# Replacements in a nanobody designed against YgiN

The target, quinol monooxygenase YgiN from Micrococcales: MTVVVTAIFHPVEGAKDRLIAAMQRGIEAVHDEAGCELYAIHDAEDGTVTMIEKWTTAADLEAHSVGNAVAVLNADIDGLLSRPVQVTLMTPIAIGGSAGAL

The starting binder, a nanobody: QVQLVESGGGLVQPGGSLRLSCAASGITSGIYYMGWYRQAPGKQRELVARSFSGLSTYYADSVKGRFTISRDNDKSTVYLQMNSLKPEDTAVYYCNIEEIRAGEVVGTISWGQGTQVTVSS

Co-folded model of the target and the binder:
């Protein structure tokens, strides 16, 4: 079953560009993981960085969640966040064709 | 801290059924394991069933097809439905919730008193 994830990163004051730069290595490593269909960050208008993810199966997301690539990502961004990452897991509600689902 | 309260154990004949409940509070992560472990006298605690954030489930081979893990709609109570019980299922059953962050399990690994399940032959 496809799983979609949003993860909201709150950079400490003045650190957004540093956070984005620090995320690069970990994000690229995640792209090599089985079932990673999307792992992409976005510069949000509220000053946060929002990651949107798509995983082929819940098992793929589980392996990612306890895997080395996300550990590298979190080590690289250590100290750059003002609060814990807000993670929400979702399953698609497909409406219409390809435009109605990630 | 995650707080856990187990209930629902008891004495049952072989072939019988029980439903264990685990009331949980204090979960702050969107990603976590919810699971049941058991420990028979003189044996090591073993994982029986585990759910990855309600999305996928694992069952030990010894209980597949007989036990079912689930949770309620508000995600605060985890259940273990135990059917076709056998004497070898006799143990103290513990629930656990383990939060996942930074590629590691970082939640509380505290064990309450558990709930006794006894299957008499």
């Amino acid at each position: 079953m496809t799983v979609v994830v949003t993860a909201i990163f709150h950079p400490v004051e003045g650190a957004k560009d540093r956070l984005i730069a620090a995320m690069q290595r970990g994000i690229e490593a995640v792209h090599d993981e089985a079932g990673c269909e999307l792992y992409a960050i976005h510069d949000a208008e509220d000053g946060t960085v929002t990651m949107i993810e798509k995983w082929t199966t819940a098992a793929d997301l589980e392996a990612h969640s306890v895997g080395n690539a996300v550990a590298v990502l979190n080590a690289d961004i250590d100290g750059l966040l003002s609060r814990p990452v807000q993670v929400t897991l979702m399953t698609p509600i497909a409406i219409g064709g390809s435009a109605g689902a990630l | 801290q995650v707080q856990l309260v187990e209930s629902g154990g008891g004495l049952v004949q072989p072939g019988g059924s029980l439903r264990l409940s685990c009331a949980a509070s204090g979960i702050t992560s969107g990603i976590y394991y919810m699971g049941w472990y058991r420990q028979a006298p003189g044996k090591q605690r073993e994982l029986v069933a585990r759910s990855f954030s309600g999305l996928s489930t694992y069952y030990a081979d010894s209980v597949k097809g007989r036990f079912t893990i689930s949770r309620d709609n508000d995600k605060s109570t985890v259940y273990l439905q135990m059917n076709s019980l056998k004497p070898e299922d006799t143990a103290v059953y513990y629930c656990n919730i383990e939060e996942i962050r930074a590629g590691e399990v970082v939640g509380t690994i505290s064990w309450g008193q558990g709930t006794q399940v006894t299957v008499s032959s």

The site combines a helical stretch of the target, from A58 to N74, with strand residues V3, V87 and L89. In the binder's CDR1 loop, I31 rests on target V87 and L89, and Y33 hydrogen-bonds to target E62. In CDR2, F52 lies against target L61, E62 and S65, and L55 against target V3, A58 and L89. In CDR3, I100 meets target S65 and V66, and A102 meets target N74.

Numbering runs sequentially along each chain, without an antibody scheme. All structures and binding effects here are computed estimates, not measurements. Every replacement is in the binder, and each mutant is built from and compared with the best design so far.

## S56->T, Y58->N, A102->G

Will the target be bound less tightly after these replacements?

Result: No, about equally tightly in the prediction, so they are not kept. Binder S56 only grazes target A58 and E62, whereas threonine packs against A58 and hydrogen-bonds to E62. Glycine at 102 gives up the packing on target N74, perhaps offsetting that gain. Binder position 58 has no steady contact either way.

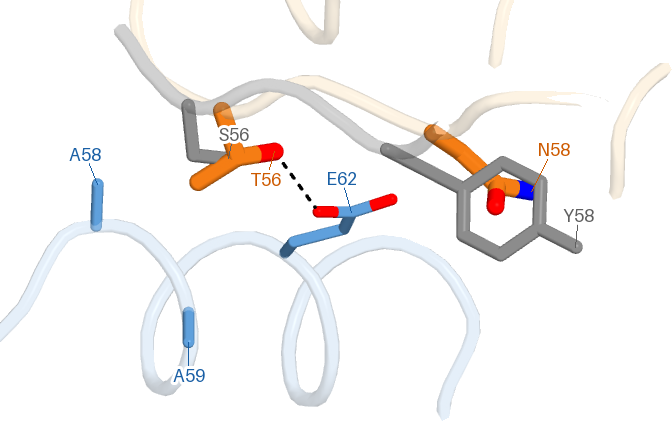
S56->T and Y58->N near target A58, A59 and E62, with old side chains gray, new ones orange and target residues blue. Only one of the repeated predictions is pictured each time, with dashes for its possible hydrogen bonds; the description keeps to bonds found in a majority of the models.

## F52->H, S56->N, G103->S

Does this mutant leave affinity intact?

Result: No, predicted affinity drops sharply. The mutant cannot be placed reliably on the target, so its contacts are unknown. Histidine is smaller and more polar than F52 and may cover target L61 less well, though the other replacements could contribute.

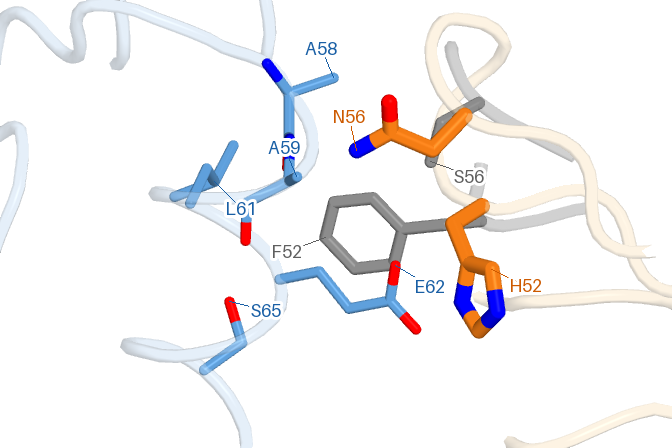
F52->H and S56->N on the earlier pose, near target L61, E62 and S65.

## L55->V, G103->V, E104->L

Would you call this a stronger or weaker binder?

Result: Weaker, by prediction, with no dependable pose. Valine may be too short to span target V3, A58 and L89 as L55 does. Binder G103 skims the target helix, where a side chain might crowd, while E104 only brushes target S65.

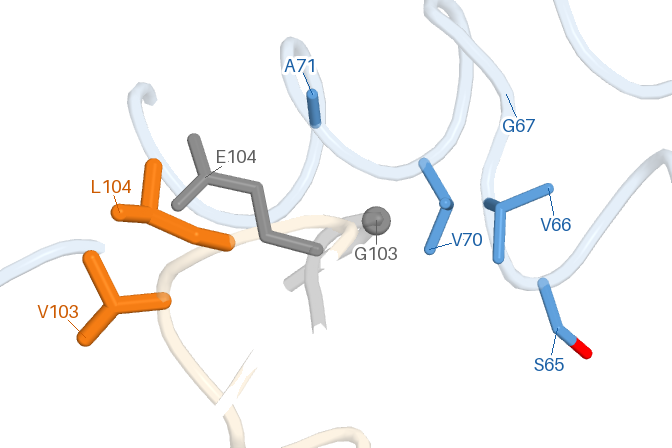
G103->V and E104->L on the earlier pose, near target S65, V66 and V70.

## A102->G, T108->S

Does this pair hurt or help binding?

Result: It hurts predicted binding badly, leaving the pose uncertain. Glycine removes the methyl that meets target N74, but the first mutant absorbs that loss, and binder T108 has no steady contact. The contacts do not explain this drop.

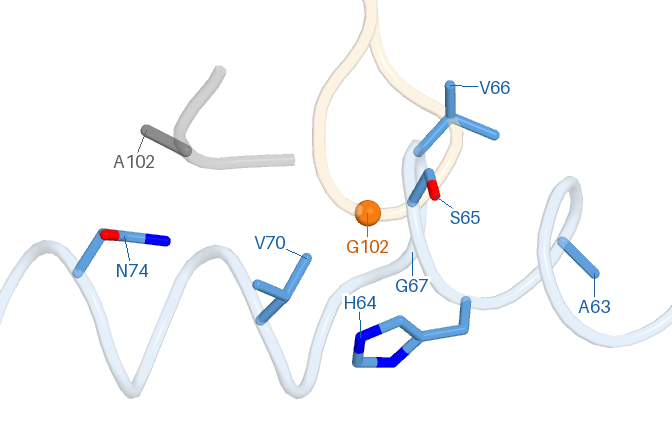
A102->G on the earlier pose, near target V66, V70 and N74.

## F52->M, S56->G, E104->T

True or false: this mutant and the best design so far bind about equally?

Result: False; it is predicted to bind far worse and finds no clear placement. Methionine is hydrophobic but lacks the flat ring that F52 lays against the target helix. Glycine at 56 may also loosen CDR2.

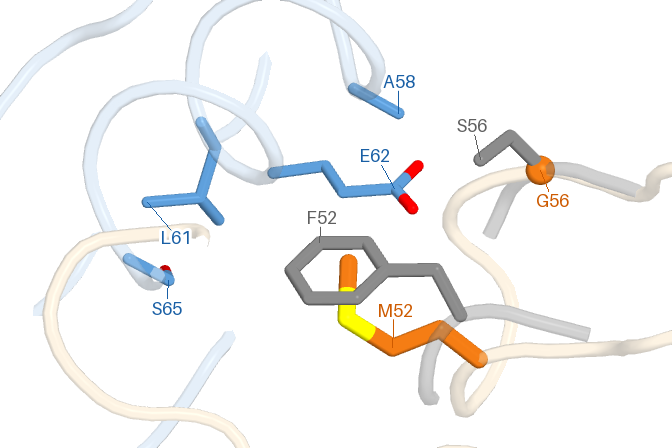
F52->M and S56->G on the earlier pose, near target A58, L61 and E62.

## G30->Q, I100->S

Does this mutant enhance binding?

Result: No, it greatly reduces modelled binding, and its pose is unresolved. Small, polar serine probably cannot cover target V66 as I100 does. Glutamine also adds bulk where binder G30 just reaches target V87 and L89.

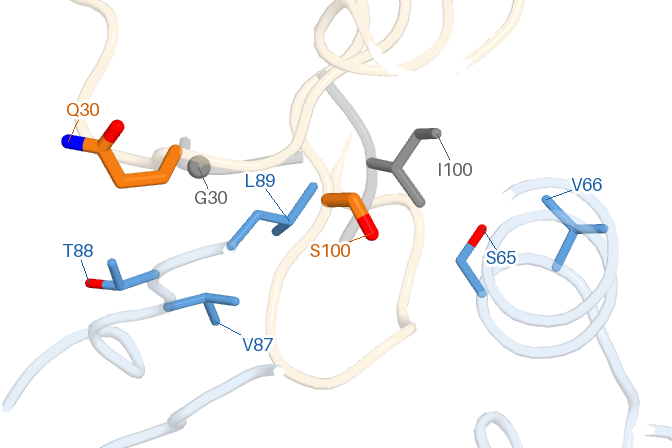
G30->Q and I100->S near target S65, V66, V87 and L89.

## I31->L, G103->S

Will the target be bound less tightly after these replacements?

Result: Yes, much less tightly in the prediction, with no reliable pose. Leucine branches differently from I31 and may fit target V87 and L89 poorly. However, G103->S also appears in an earlier weakened mutant and could be responsible.

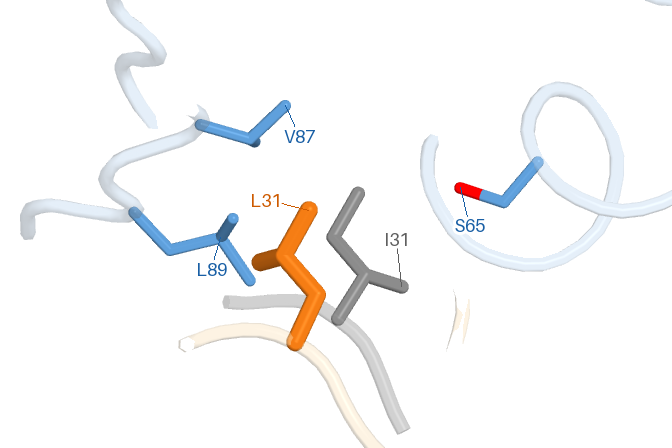
I31->L on the earlier pose, near target V87 and L89.

## F52->N, G103->L

Does this pair leave affinity intact?

Result: No, computed affinity falls steeply and the placement is uncertain. Asparagine offers target L61 little nonpolar surface, and leucine adds bulk where binder G103 approaches the helix. Either could matter.

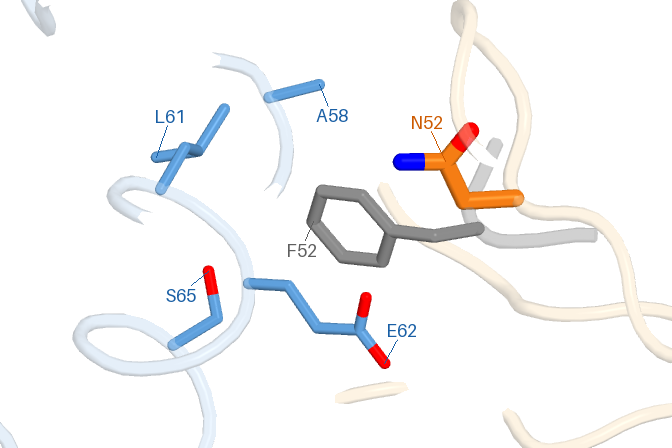
F52->N on the earlier pose, near target L61, E62 and S65.

## F52->A, S56->G

Would you call this a stronger or weaker binder?

Result: Much weaker, as modelled, without a settled pose. Both CDR2 side chains shrink. Losing the ring against target L61, E62 and S65 seems likelier to matter than losing the light touch of binder S56.

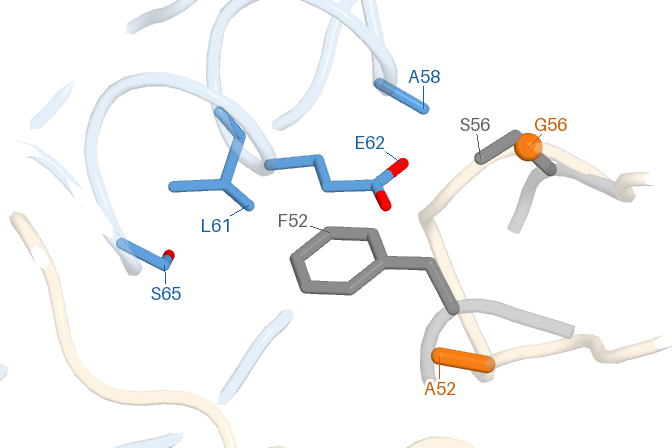
F52->A and S56->G on the earlier pose, near target A58, L61 and E62.

## S53->A, L55->Y, G103->P

Do these replacements hurt or help binding?

Result: They hurt predicted binding, and no trustworthy pose emerges. Tyrosine may be too large for the niche of L55 among target V3, A58 and L89, and proline restricts the CDR3 backbone. Binder S53 has only a faint contact with target L89 to lose.

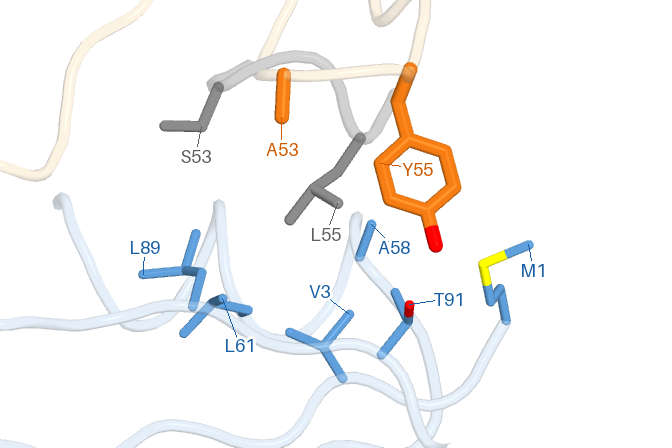
L55->Y and S53->A on the earlier pose, near target V3, A58 and L89.

## F52->K, S56->Y

True or false: this mutant and the best design so far bind about equally?

Result: False; predicted binding is far worse and the pose unclear. Lysine could in principle pair with target E62, but it puts a charge beside nonpolar target L61. Tyrosine at 56 may also crowd the helix.

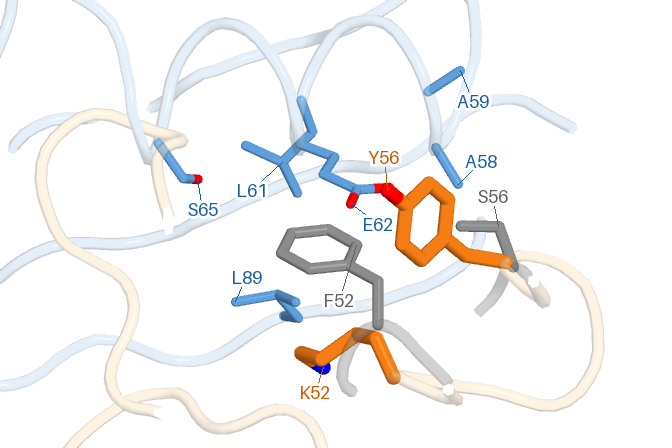
F52->K and S56->Y on the earlier pose, near target A58, L61 and E62.

## L55->Q, S56->D, R101->H

Does this mutant enhance binding?

Result: No, predicted binding is greatly reduced, with no firm placement. Glutamine brings a polar group to a hydrophobic patch, and aspartate may repel target E62. Binder R101 has no steady contact to lose.

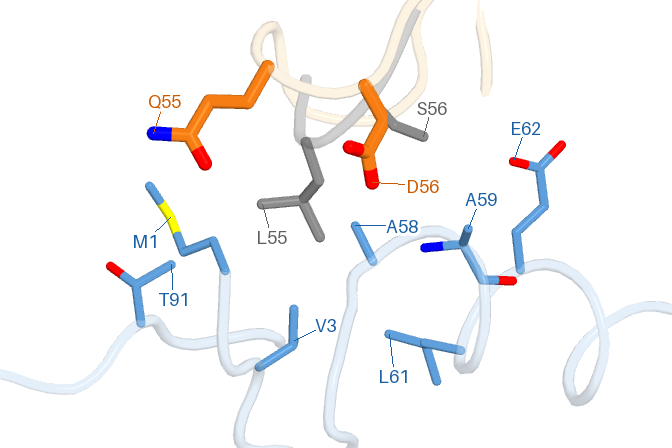
L55->Q and S56->D on the earlier pose, near target V3, A58 and E62.

## F52->I, G103->L

Will the target be bound less tightly after these replacements?

Result: Yes, far less tightly by prediction, and the pose is undetermined. Branched isoleucine may not reproduce the flat packing of F52, and leucine at 103 again risks crowding the target helix.

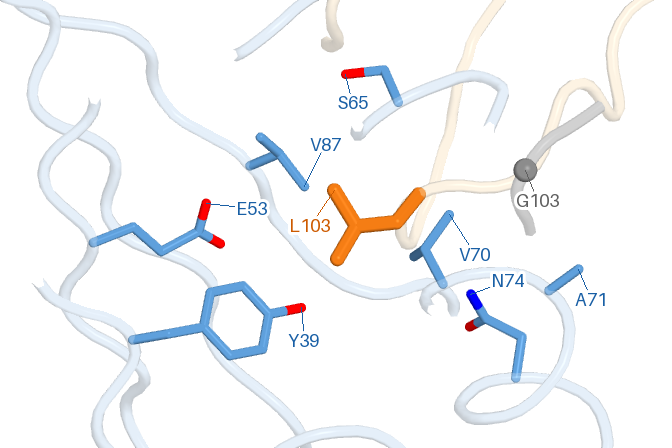
G103->L on the earlier pose, near target S65, V70 and N74.

## R101->I, A102->G

Does this pair leave affinity intact?

Result: No, predicted affinity actually increases, making this the best design so far. Neither arginine nor isoleucine at 101 holds a steady contact, and G102 trades packing on target N74 for light touches on target V70, A71 and N74. The contacts do not explain the gain; a change in how CDR3 sits is one possibility.

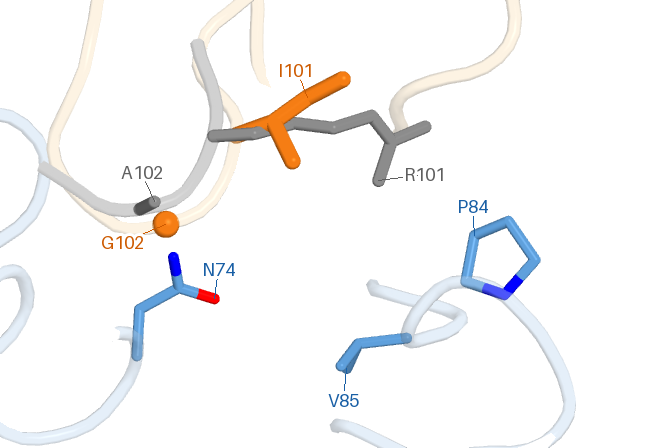
A102->G and R101->I near target N74, P84 and V85.

## I100->V, G103->Y

Would you call this a stronger or weaker binder?

Result: Much weaker in the prediction, and not reliably placed. Valine shortens the side chain resting on target S65 and V66, while tyrosine brings a large ring where binder G103 probably has little room.

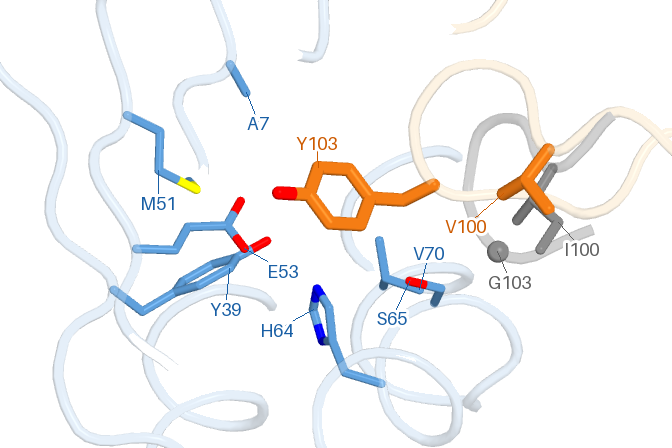
G103->Y and I100->V on the earlier pose, near target H64, S65 and V70.

## S53->N, I109->N

Does this pair hurt or help binding?

Result: It helps predicted binding, and both replacements are kept. The longer N53 packs against target L89, which serine only brushes, although binder I31 stops packing on target V87. Position 109 has no steady contact before or after. N53 is a plausible source of the gain, but it is not tested alone.

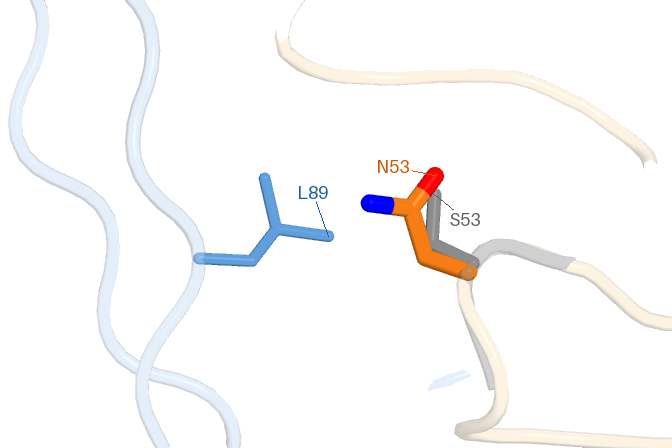
S53->N beside target L89.

## G102->D, G103->R

True or false: this mutant and the best design so far bind about equally?

Result: False; it is expected to bind far worse and has no dependable pose. Two charged side chains replace glycines that skim a largely nonpolar stretch including target V66, V70 and A71. Bulk, charge or lost flexibility could each contribute.

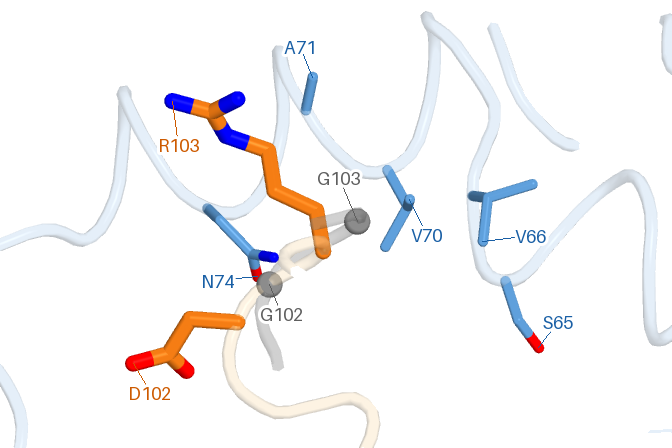
G103->R and G102->D near target V66, V70 and N74.

## S56->T, E104->R, G107->P

Does this mutant enhance binding?

Result: Yes, it enhances predicted binding and is kept. T56 turns a glancing contact into packing on target A58 and A59 and a hydrogen bond to target E62, and binder F52 now also reaches target L89. R104 just brushes target S65, and P107 makes no steady contact but may stiffen CDR3. S56->T also appears in the first, neutral mutant, so it cannot take sole credit.

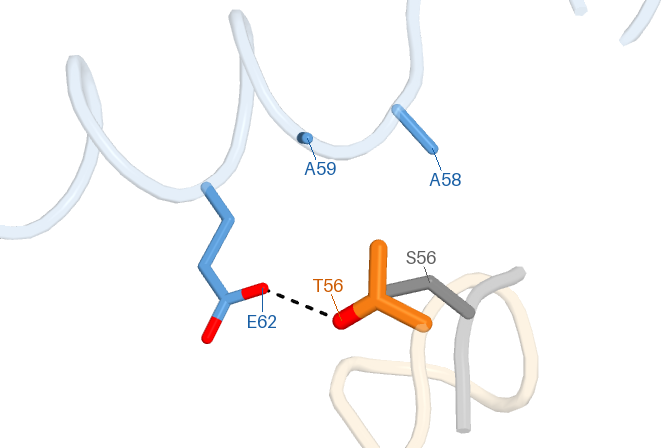
S56->T beside target A58, A59 and E62.

## The resulting design

The overall best carries S53->N, S56->T, R101->I, A102->G, E104->R, G107->P and I109->N. It is predicted to bind far better than the start, with moderate confidence in its interface.

Its sequence: QVQLVESGGGLVQPGGSLRLSCAASGITSGIYYMGWYRQAPGKQRELVARSFNGLTTYYADSVKGRFTISRDNDKSTVYLQMNSLKPEDTAVYYCNIEEIIGGRVVPTNSWGQGTQVTVSS

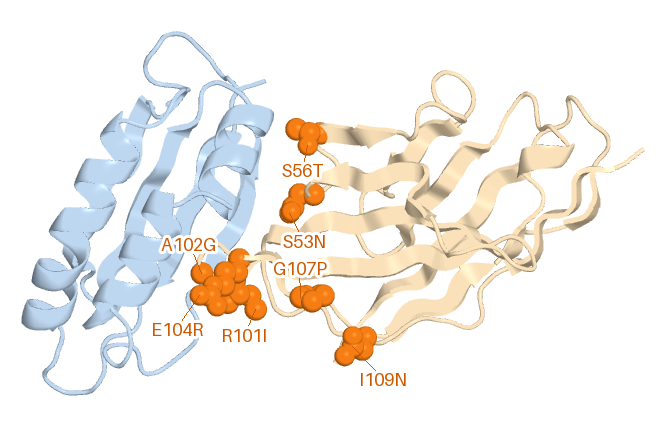
The final complex, with the target pale blue, the binder pale orange and side chains that differ from the start as orange spheres.

## What does this target want from a binder?

The predictions favor hydrophobic cover: phenylalanine at binder position 52 against target L61 and L89, leucine at 55 against target V3 and A58, isoleucine at 31 against target L89, and isoleucine at 100 against target V66. Around these, binder Y33 and T56 supply hydroxyls for target E62, and N53 adds packing on target L89.

They favor staying small at 102 and keeping glycine at 103, beside the target helix. Avoid adding a side chain at 103 or replacing F52, L55 or I100, since every such mutant has weaker predicted binding. Because replacements always come in groups, these preferences remain inferences.